Designing a minibinder against MlaB

The target was MlaB, a component of the ABC-type transporter Mla, from Acidobacteriaceae.

Target sequence: MLKIERSSDGNVTTLHLIGRLQEEHIPELIREIEKSGSVIQISMAEVDLVDLAGIRFLARCRSEGIPLLNSSQYITEWIDKELL

Starting binder: SSEEDEELLREAEEFVLSILPYLDLNAGKSDLEPAKKEAREALARFIEEAAEEIASSGGGRRSALRLVRSSRRLAEGRNDRLYRSIRKIERRYA

A model of the two together, with the target as the first chain:
């Protein structure tokens, strides 16, 4: 299960991902990103598992300039490997 | 088994099948051992939590065991540390 919570400091919108990210959640995450306009970042602080589709999607987000905050070691390493 | 129990089973199987290739591709890389350990532990925690949710719901002990055994069978012969972690959980329900 994944929950997406939104917060804003007036300049940057943060999408807070909570739980486990799977392929089936990607369409919802895309919709939330598109709603946020130009300045957005993704918090991974409460994400403990990501499947391969999720890793590939997050890698694309990062390559497009969306910061990923507080990613765990394995998620960060896996994203780095998928970009190579 | 209820629709929710089947969804948890599917989720567990998907994560095992997704993480095993990551562990396989990086098997000989000692610098990645902290990341690999984190992935194994996060997966084992999820399997344990999913089994416990099923066992405490209408699915019962039998349905919880089915989830854990399916996850164990997927790891068998692929990653010995993950296999043993899941088998430890399985003993709780066997």
């Amino acid at each position: 299960m994944l929950k997406i919570e939104r917060s804003s400091d007036g300049n940057v919108t943060t999408l807070h991902l909570i739980g486990r990210l799977q392929e089936e959640h990607i369409p919802e995450l895309i919709r939330e990103i598109e709603k946020s306009g130009s300045v957005i970042q993704i918090s991974m602080a409460e994400v403990d598992l990501v499947d391969l589709a999720g890793i590939r999607f997050l890698a694309r987000c990062r390559s497009e300039g969306i910061p990923l905050l507080n990613s765990s070691q394995y998620i960060t390493e896996w994203i780095d490997k998928e970009l190579l | 088994s209820s629709e929710e129990d089947e969804e948890l089973l599917r989720e567990a199987e998907e994560f095992v099948l997704s993480i095993l290739p990551y562990l396989d591709l990086n098997a000989g890389k000692s610098d990645l051992e902290p990341a690999k350990k984190e992935a194994r532990e996060a997966l084992a925690r999820f399997i344990e939590e999913a089994a416990e949710e099923i066992a405490s719901s209408g699915g019962g002990r039998r349905s919880a065991l089915r989830l854990v055994r399916s996850s164990r069978r997927l790891a068998e012969g692929r990653n010995d540390r993950l296999y043993r972690s899941i088998r430890k959980i399985e003993r709780r329900y066997a």

All structures and effects described here are computational predictions, untested by experiment.

The first mutant, E11D/L43D/F46M, was a far poorer predicted binder. In the parent sequence, E11 on helix 1 formed a salt bridge with target R20. On helix 2, F46 lay against target R20 and L49, and L43 grazed the latter. The mutant could not be placed reliably on the target, so its contacts offered no explanation.

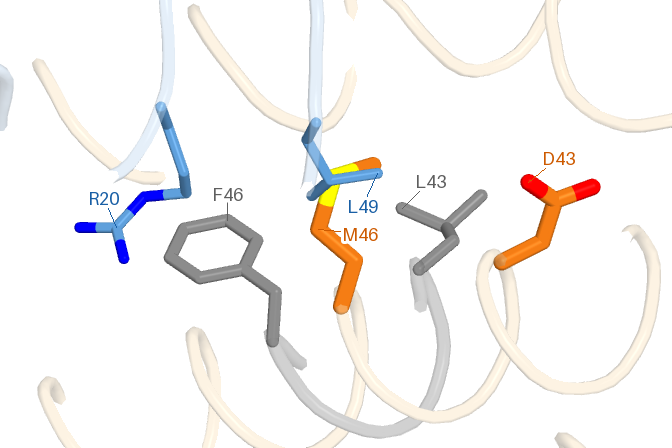
F46M and L43D overlaid on the parent pose near target R20 and L49, with old side chains gray, new ones orange and target residues blue. The close-ups each come from a single predicted structure, whose polar contacts are dashed; some don't hold up in repeat predictions, and the text doesn't count them.

K29H/L43A/F46L also greatly reduced predicted binding. It removed a like-charge pairing between binder loop residue K29 and target K81, but shrank both helix 2 side chains near target L49. No dependable binding mode emerged. Lost hydrophobic bulk was a plausible cause, though no substitution was tested alone.

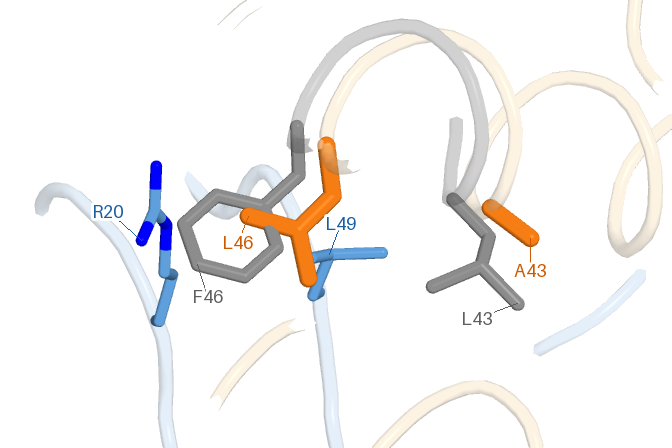
F46L and L43A beside target R20 and L49.

E14N/F46Y was inferior by the score. On helix 1, N14 lost the hydrogen bond that E14 had made to target Q22. Y46 still met target R20 and L49, but that arginine switched its salt bridge from binder E11 to E49. Either change may have loosened the hold of helix 1.

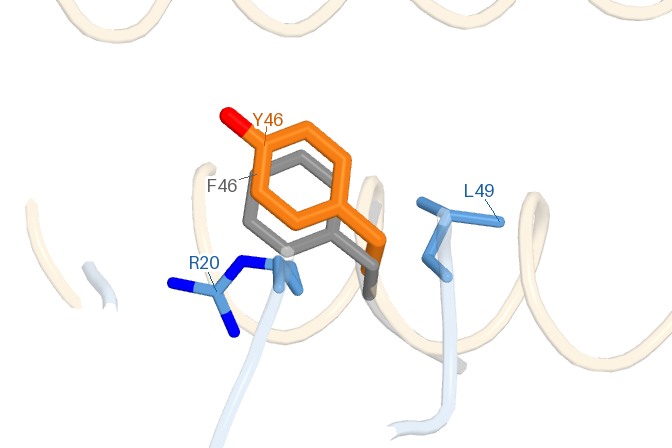
F46Y with target R20 and L49.

K29R/A39M was predicted to impair binding. R29 kept a positive charge near target K81. On helix 2, A39 had rested against target Y74, and the longer methionine also reached target W78. Meanwhile, binder E38 lost its hydrogen bond to target S72, suggesting that the extra bulk may have disturbed the local fit.

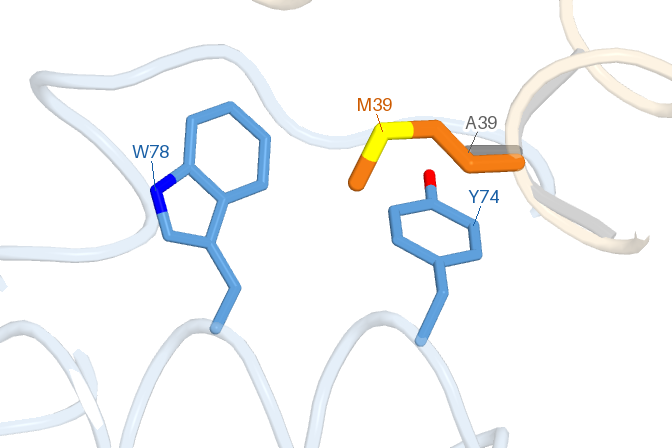
A39M with target Y74 and W78.

Predicted binding was reduced by E11I/E14Q/S18T, all on helix 1. Q14 replaced an acid near target D51 with an amide that hydrogen-bonded to it. However, I11 gave up the salt bridge to target R20, and T18 lacked the serine's hydrogen bond to the backbone of target L52. These losses may have outweighed the gain.

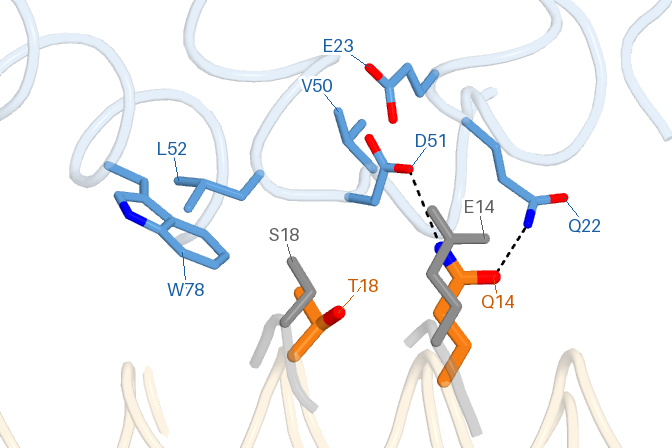
S18T and E14Q among target Q22, D51, L52 and W78.

E11V/A42Y made a poorer predicted binder. V11 still touched target Q22 but lost the polar links to target M1 and R20. On helix 2, A42 had contacted only target L49, whereas tyrosine also reached D48 and Y74. The broader footprint evidently did not compensate, and binder E38 again lost its bond to target S72.

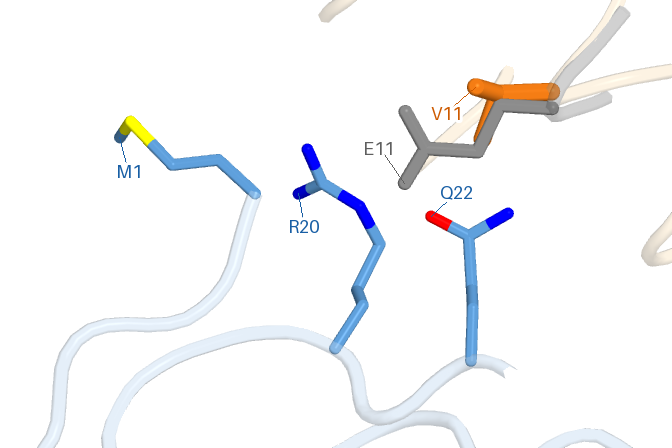
E11V near target M1, R20 and Q22.

A39D/A42E was predicted to be strongly deleterious. The two alanines had faced target Y74 and L49, respectively, and the mutant had no convincing docked structure. Burying carboxylates against these largely nonpolar side chains would strip them of water, a likely reason for the result.

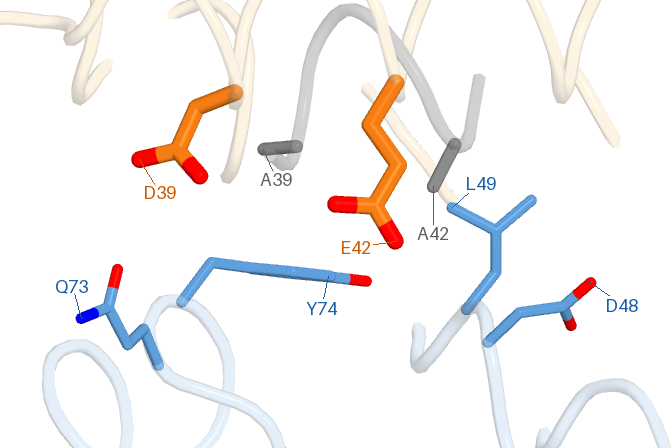
A42E and A39D overlaid on the parent pose, with target D48, L49, Q73 and Y74.

E14T/A35P/E53L was far inferior by the score. E14 had bonded to target Q22. On helix 2, A35 had sat against target Q73 and Y74, while E53 made no lasting contact. The new complex was too uncertain to interpret, but proline was a natural suspect because it interrupts a helix's backbone hydrogen bonds.

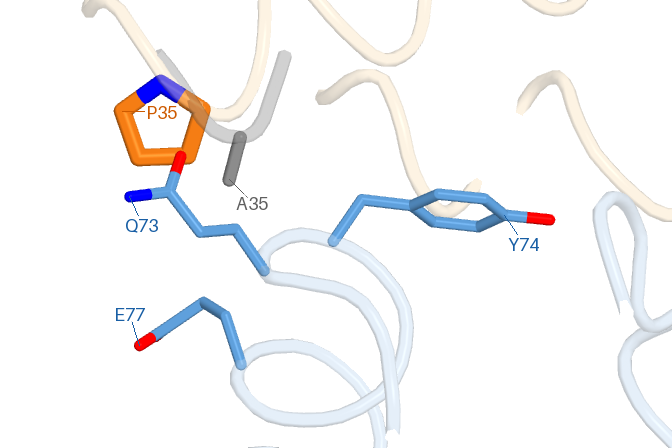
A35P overlaid on the parent pose, with target Q73, Y74 and E77.

E11Q alone was predicted to be neutral, and the parent sequence was retained. Glutamine stayed against target Q22 but lost the links to target M1 and R20, while binder R45 gained a salt bridge with target D48. The E11 salt bridge therefore looked dispensable, and its loss alone was unlikely to explain the earlier setbacks.

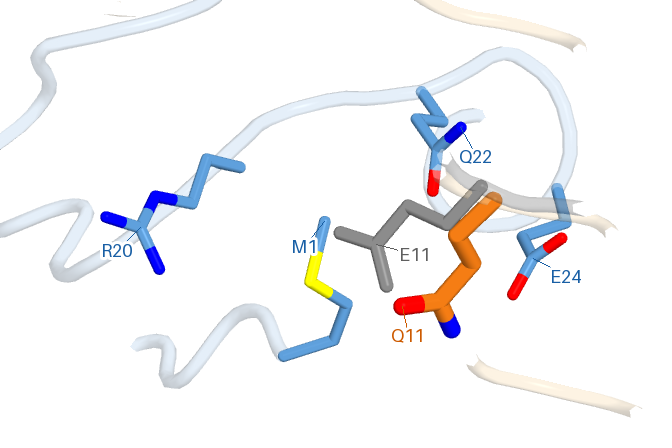
E11Q with target M1, R20, Q22 and E24.

E48R was predicted to be beneficial, and this mutant became the parent sequence. Neither side chain at this helix 2 position engaged the target consistently. Elsewhere, binder Y22 gained contact with target Y74 and binder L25 with target K81, while a few other contacts lapsed. The charge reversal presumably acted indirectly, in a way the contacts did not reveal.

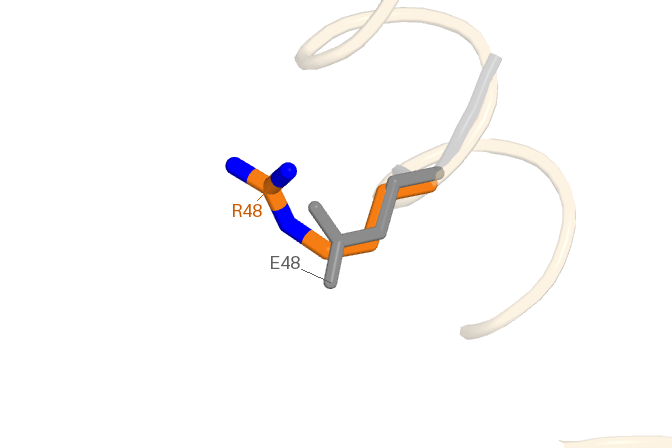
E48R, with no target residue close enough to show.

With E11Q/F15Y/A42V, predicted binding was sharply reduced. F15 on helix 1 had nestled among target R20, Q22, L49, V50 and D51. Both Y15 and Q11 lost touch with target R20, while V42 added contact with target D48. Since E11Q had been neutral earlier, the likelier causes were the added hydroxyl at 15 or the branched side chain at 42.

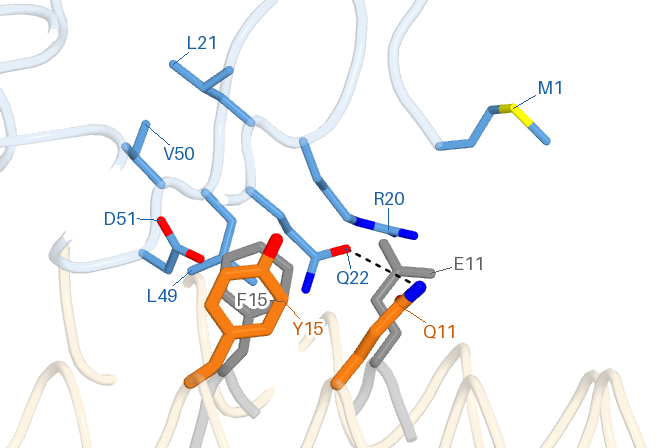
F15Y and E11Q among target R20, Q22, L49, V50 and D51.

L25M/A35N gave a better predicted binder, and both substitutions were carried forward. On helix 1, M25 leaned on target K81 as leucine had. N35 preserved the alanine's contacts with target Q73, Y74 and E77 and added a hydrogen bond to that glutamate. An amide plausibly suited this partly polar patch, although the methionine may also have contributed.

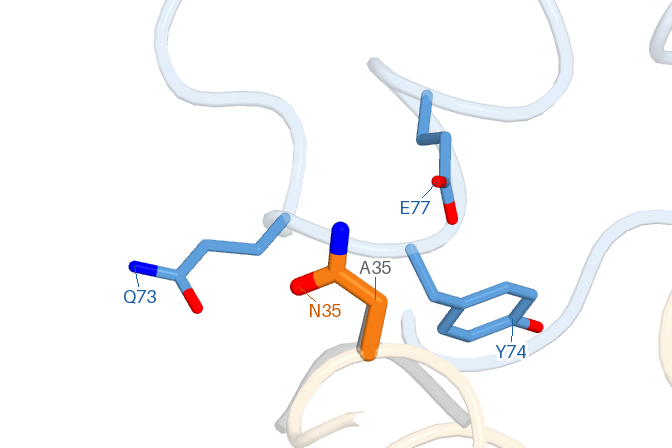
A35N with target Q73, Y74 and E77.

Y22F was predicted to be deleterious. Either ring at this helix 1 position lay against target Y74, E77 and W78, but only tyrosine could hydrogen-bond to the glutamate. With no other contact changing, this single substitution pointed to a useful role for the hydroxyl.

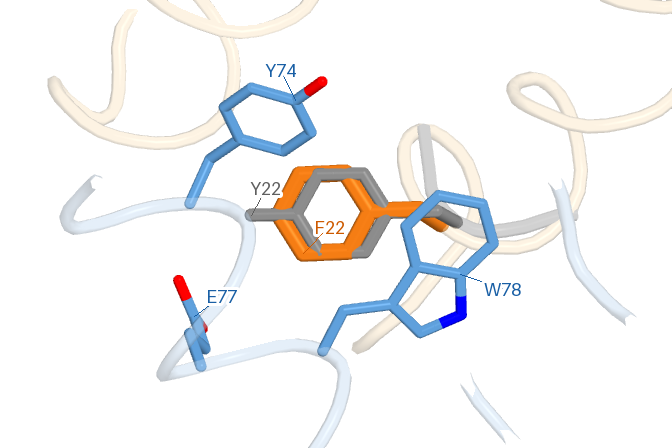
Y22F against target Y74, E77 and W78.

V16A/Y22F/Y83V was predicted to impair binding severely. The Y22 hydroxyl was again removed, and this time no reliable complex formed in the model. Neither V16 on helix 1 nor Y83 on helix 4 had regularly touched the target, so the additional damage may have arisen within the binder's fold.

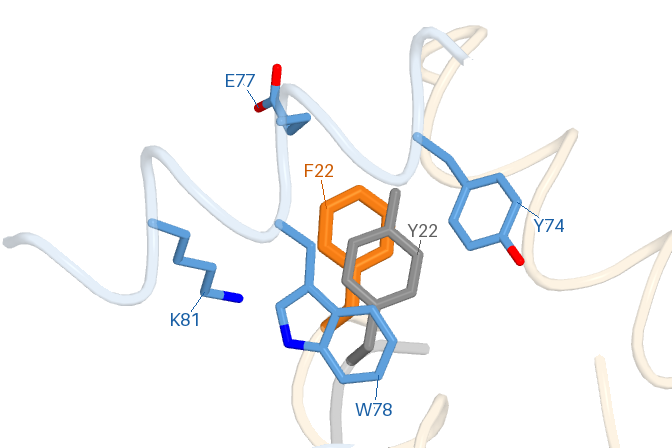
Y22F with target Y74, E77, W78 and K81.

E14T/N26T left predicted binding essentially unchanged and was not kept. T14 only brushed target Q22 and D51, giving up a hydrogen bond to the first but removing a like charge near the second. Those effects may have cancelled. Position 26 on helix 1 had no persistent target partner before or after.

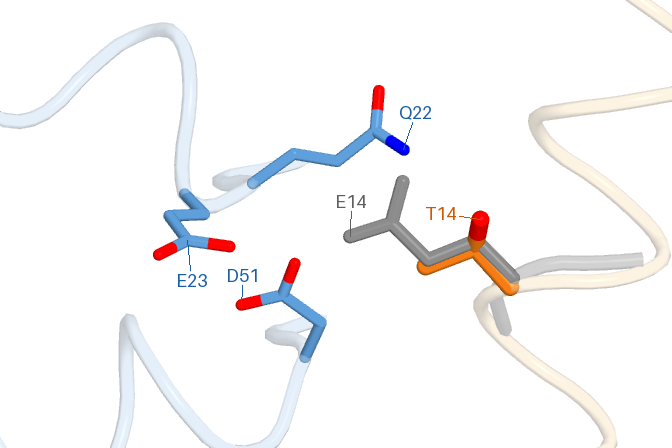
E14T near target Q22, E23 and D51.

L32S was predicted to be neutral and was also left behind. In this parent sequence, the loop leucine had no stable contact with the target, and serine made none either, suggesting little need for a hydrophobic side chain there.

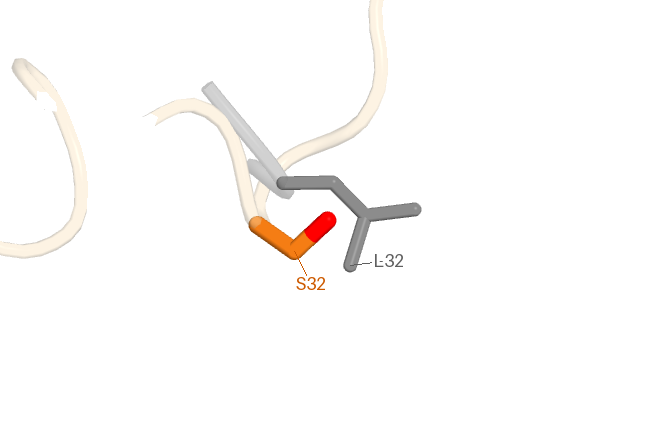
L32S, with no target residue near enough to draw.

P21V/N26T/Y83V was predicted to improve binding, and all three entered the parent sequence. Unlike proline, V21 on helix 1 met target L52, as did the neighboring binder S18. T26 now lightly touched target E77 and K81, and position 83 stayed off the interface. Added hydrophobic contact and a more regular helix could explain the gain, but no substitution was isolated. The gain came despite loss of the bond between N35 and target E77. Tolerance of Y83V here also cast suspicion on V16A in the earlier triple mutant.

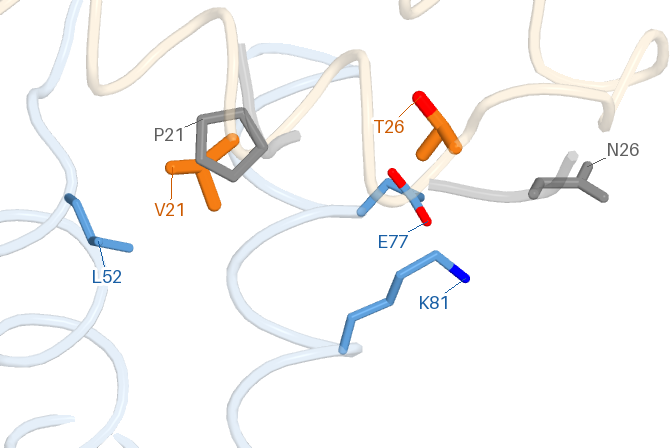
N26T and P21V with target L52, E77 and K81.

F15L/L43Y was inferior by the score. L15 kept contact with target Q22 and D51 but no longer reached R20, L49 or V50. Y43 engaged target L49 and Y74 and bonded to the backbone of target V50, much more than leucine had done. Even so, this apparently could not replace the phenyl ring at 15.

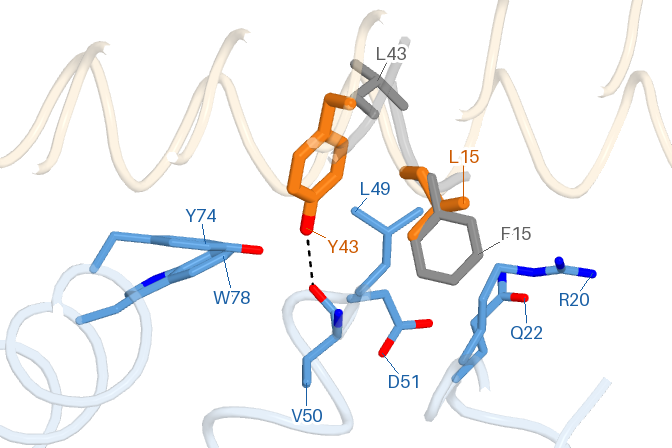
F15L and L43Y among target R20, Q22, L49, V50, D51 and Y74.

The best design carried P21V, L25M, N26T, A35N, E48R and Y83V. It was a far better predicted binder than the start, with a confidently modelled interface.

Final sequence: SSEEDEELLREAEEFVLSILVYLDMTAGKSDLEPNKKEAREALARFIREAAEEIASSGGGRRSALRLVRSSRRLAEGRNDRLVRSIRKIERRYA

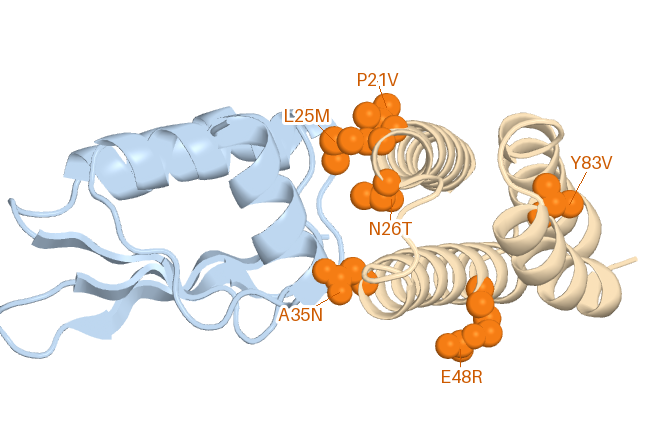
The final complex, with the target pale blue, the binder pale orange and side chains changed from the start as orange spheres.

The predictions favor a binder that covers target L49, L52, Y74 and W78 with two helices. On helix 1, they favor phenylalanine at 15 and tyrosine at 22, whose hydroxyl reaches target E77. Serine at 18 bonds to the target backbone, and hydrophobic side chains at 19, 21 and 25 extend the contact. On helix 2, the preferred design has N35 and E38 bonding around target S72 to Y74, alanines at 39 and 42, and phenylalanine at 46. Binder R10, R45 and E49 pair with target E24, D48 and R20, respectively, while positions 11, 14 and 32 appear to allow some variation.

The predictions argue most directly against removing the hydroxyl at 22. With less certainty, because these substitutions came in groups, they also disfavor replacing F15 or F46, shrinking V16 or L43, adding bulk or negative charge at 39 and 42, and placing proline at 35.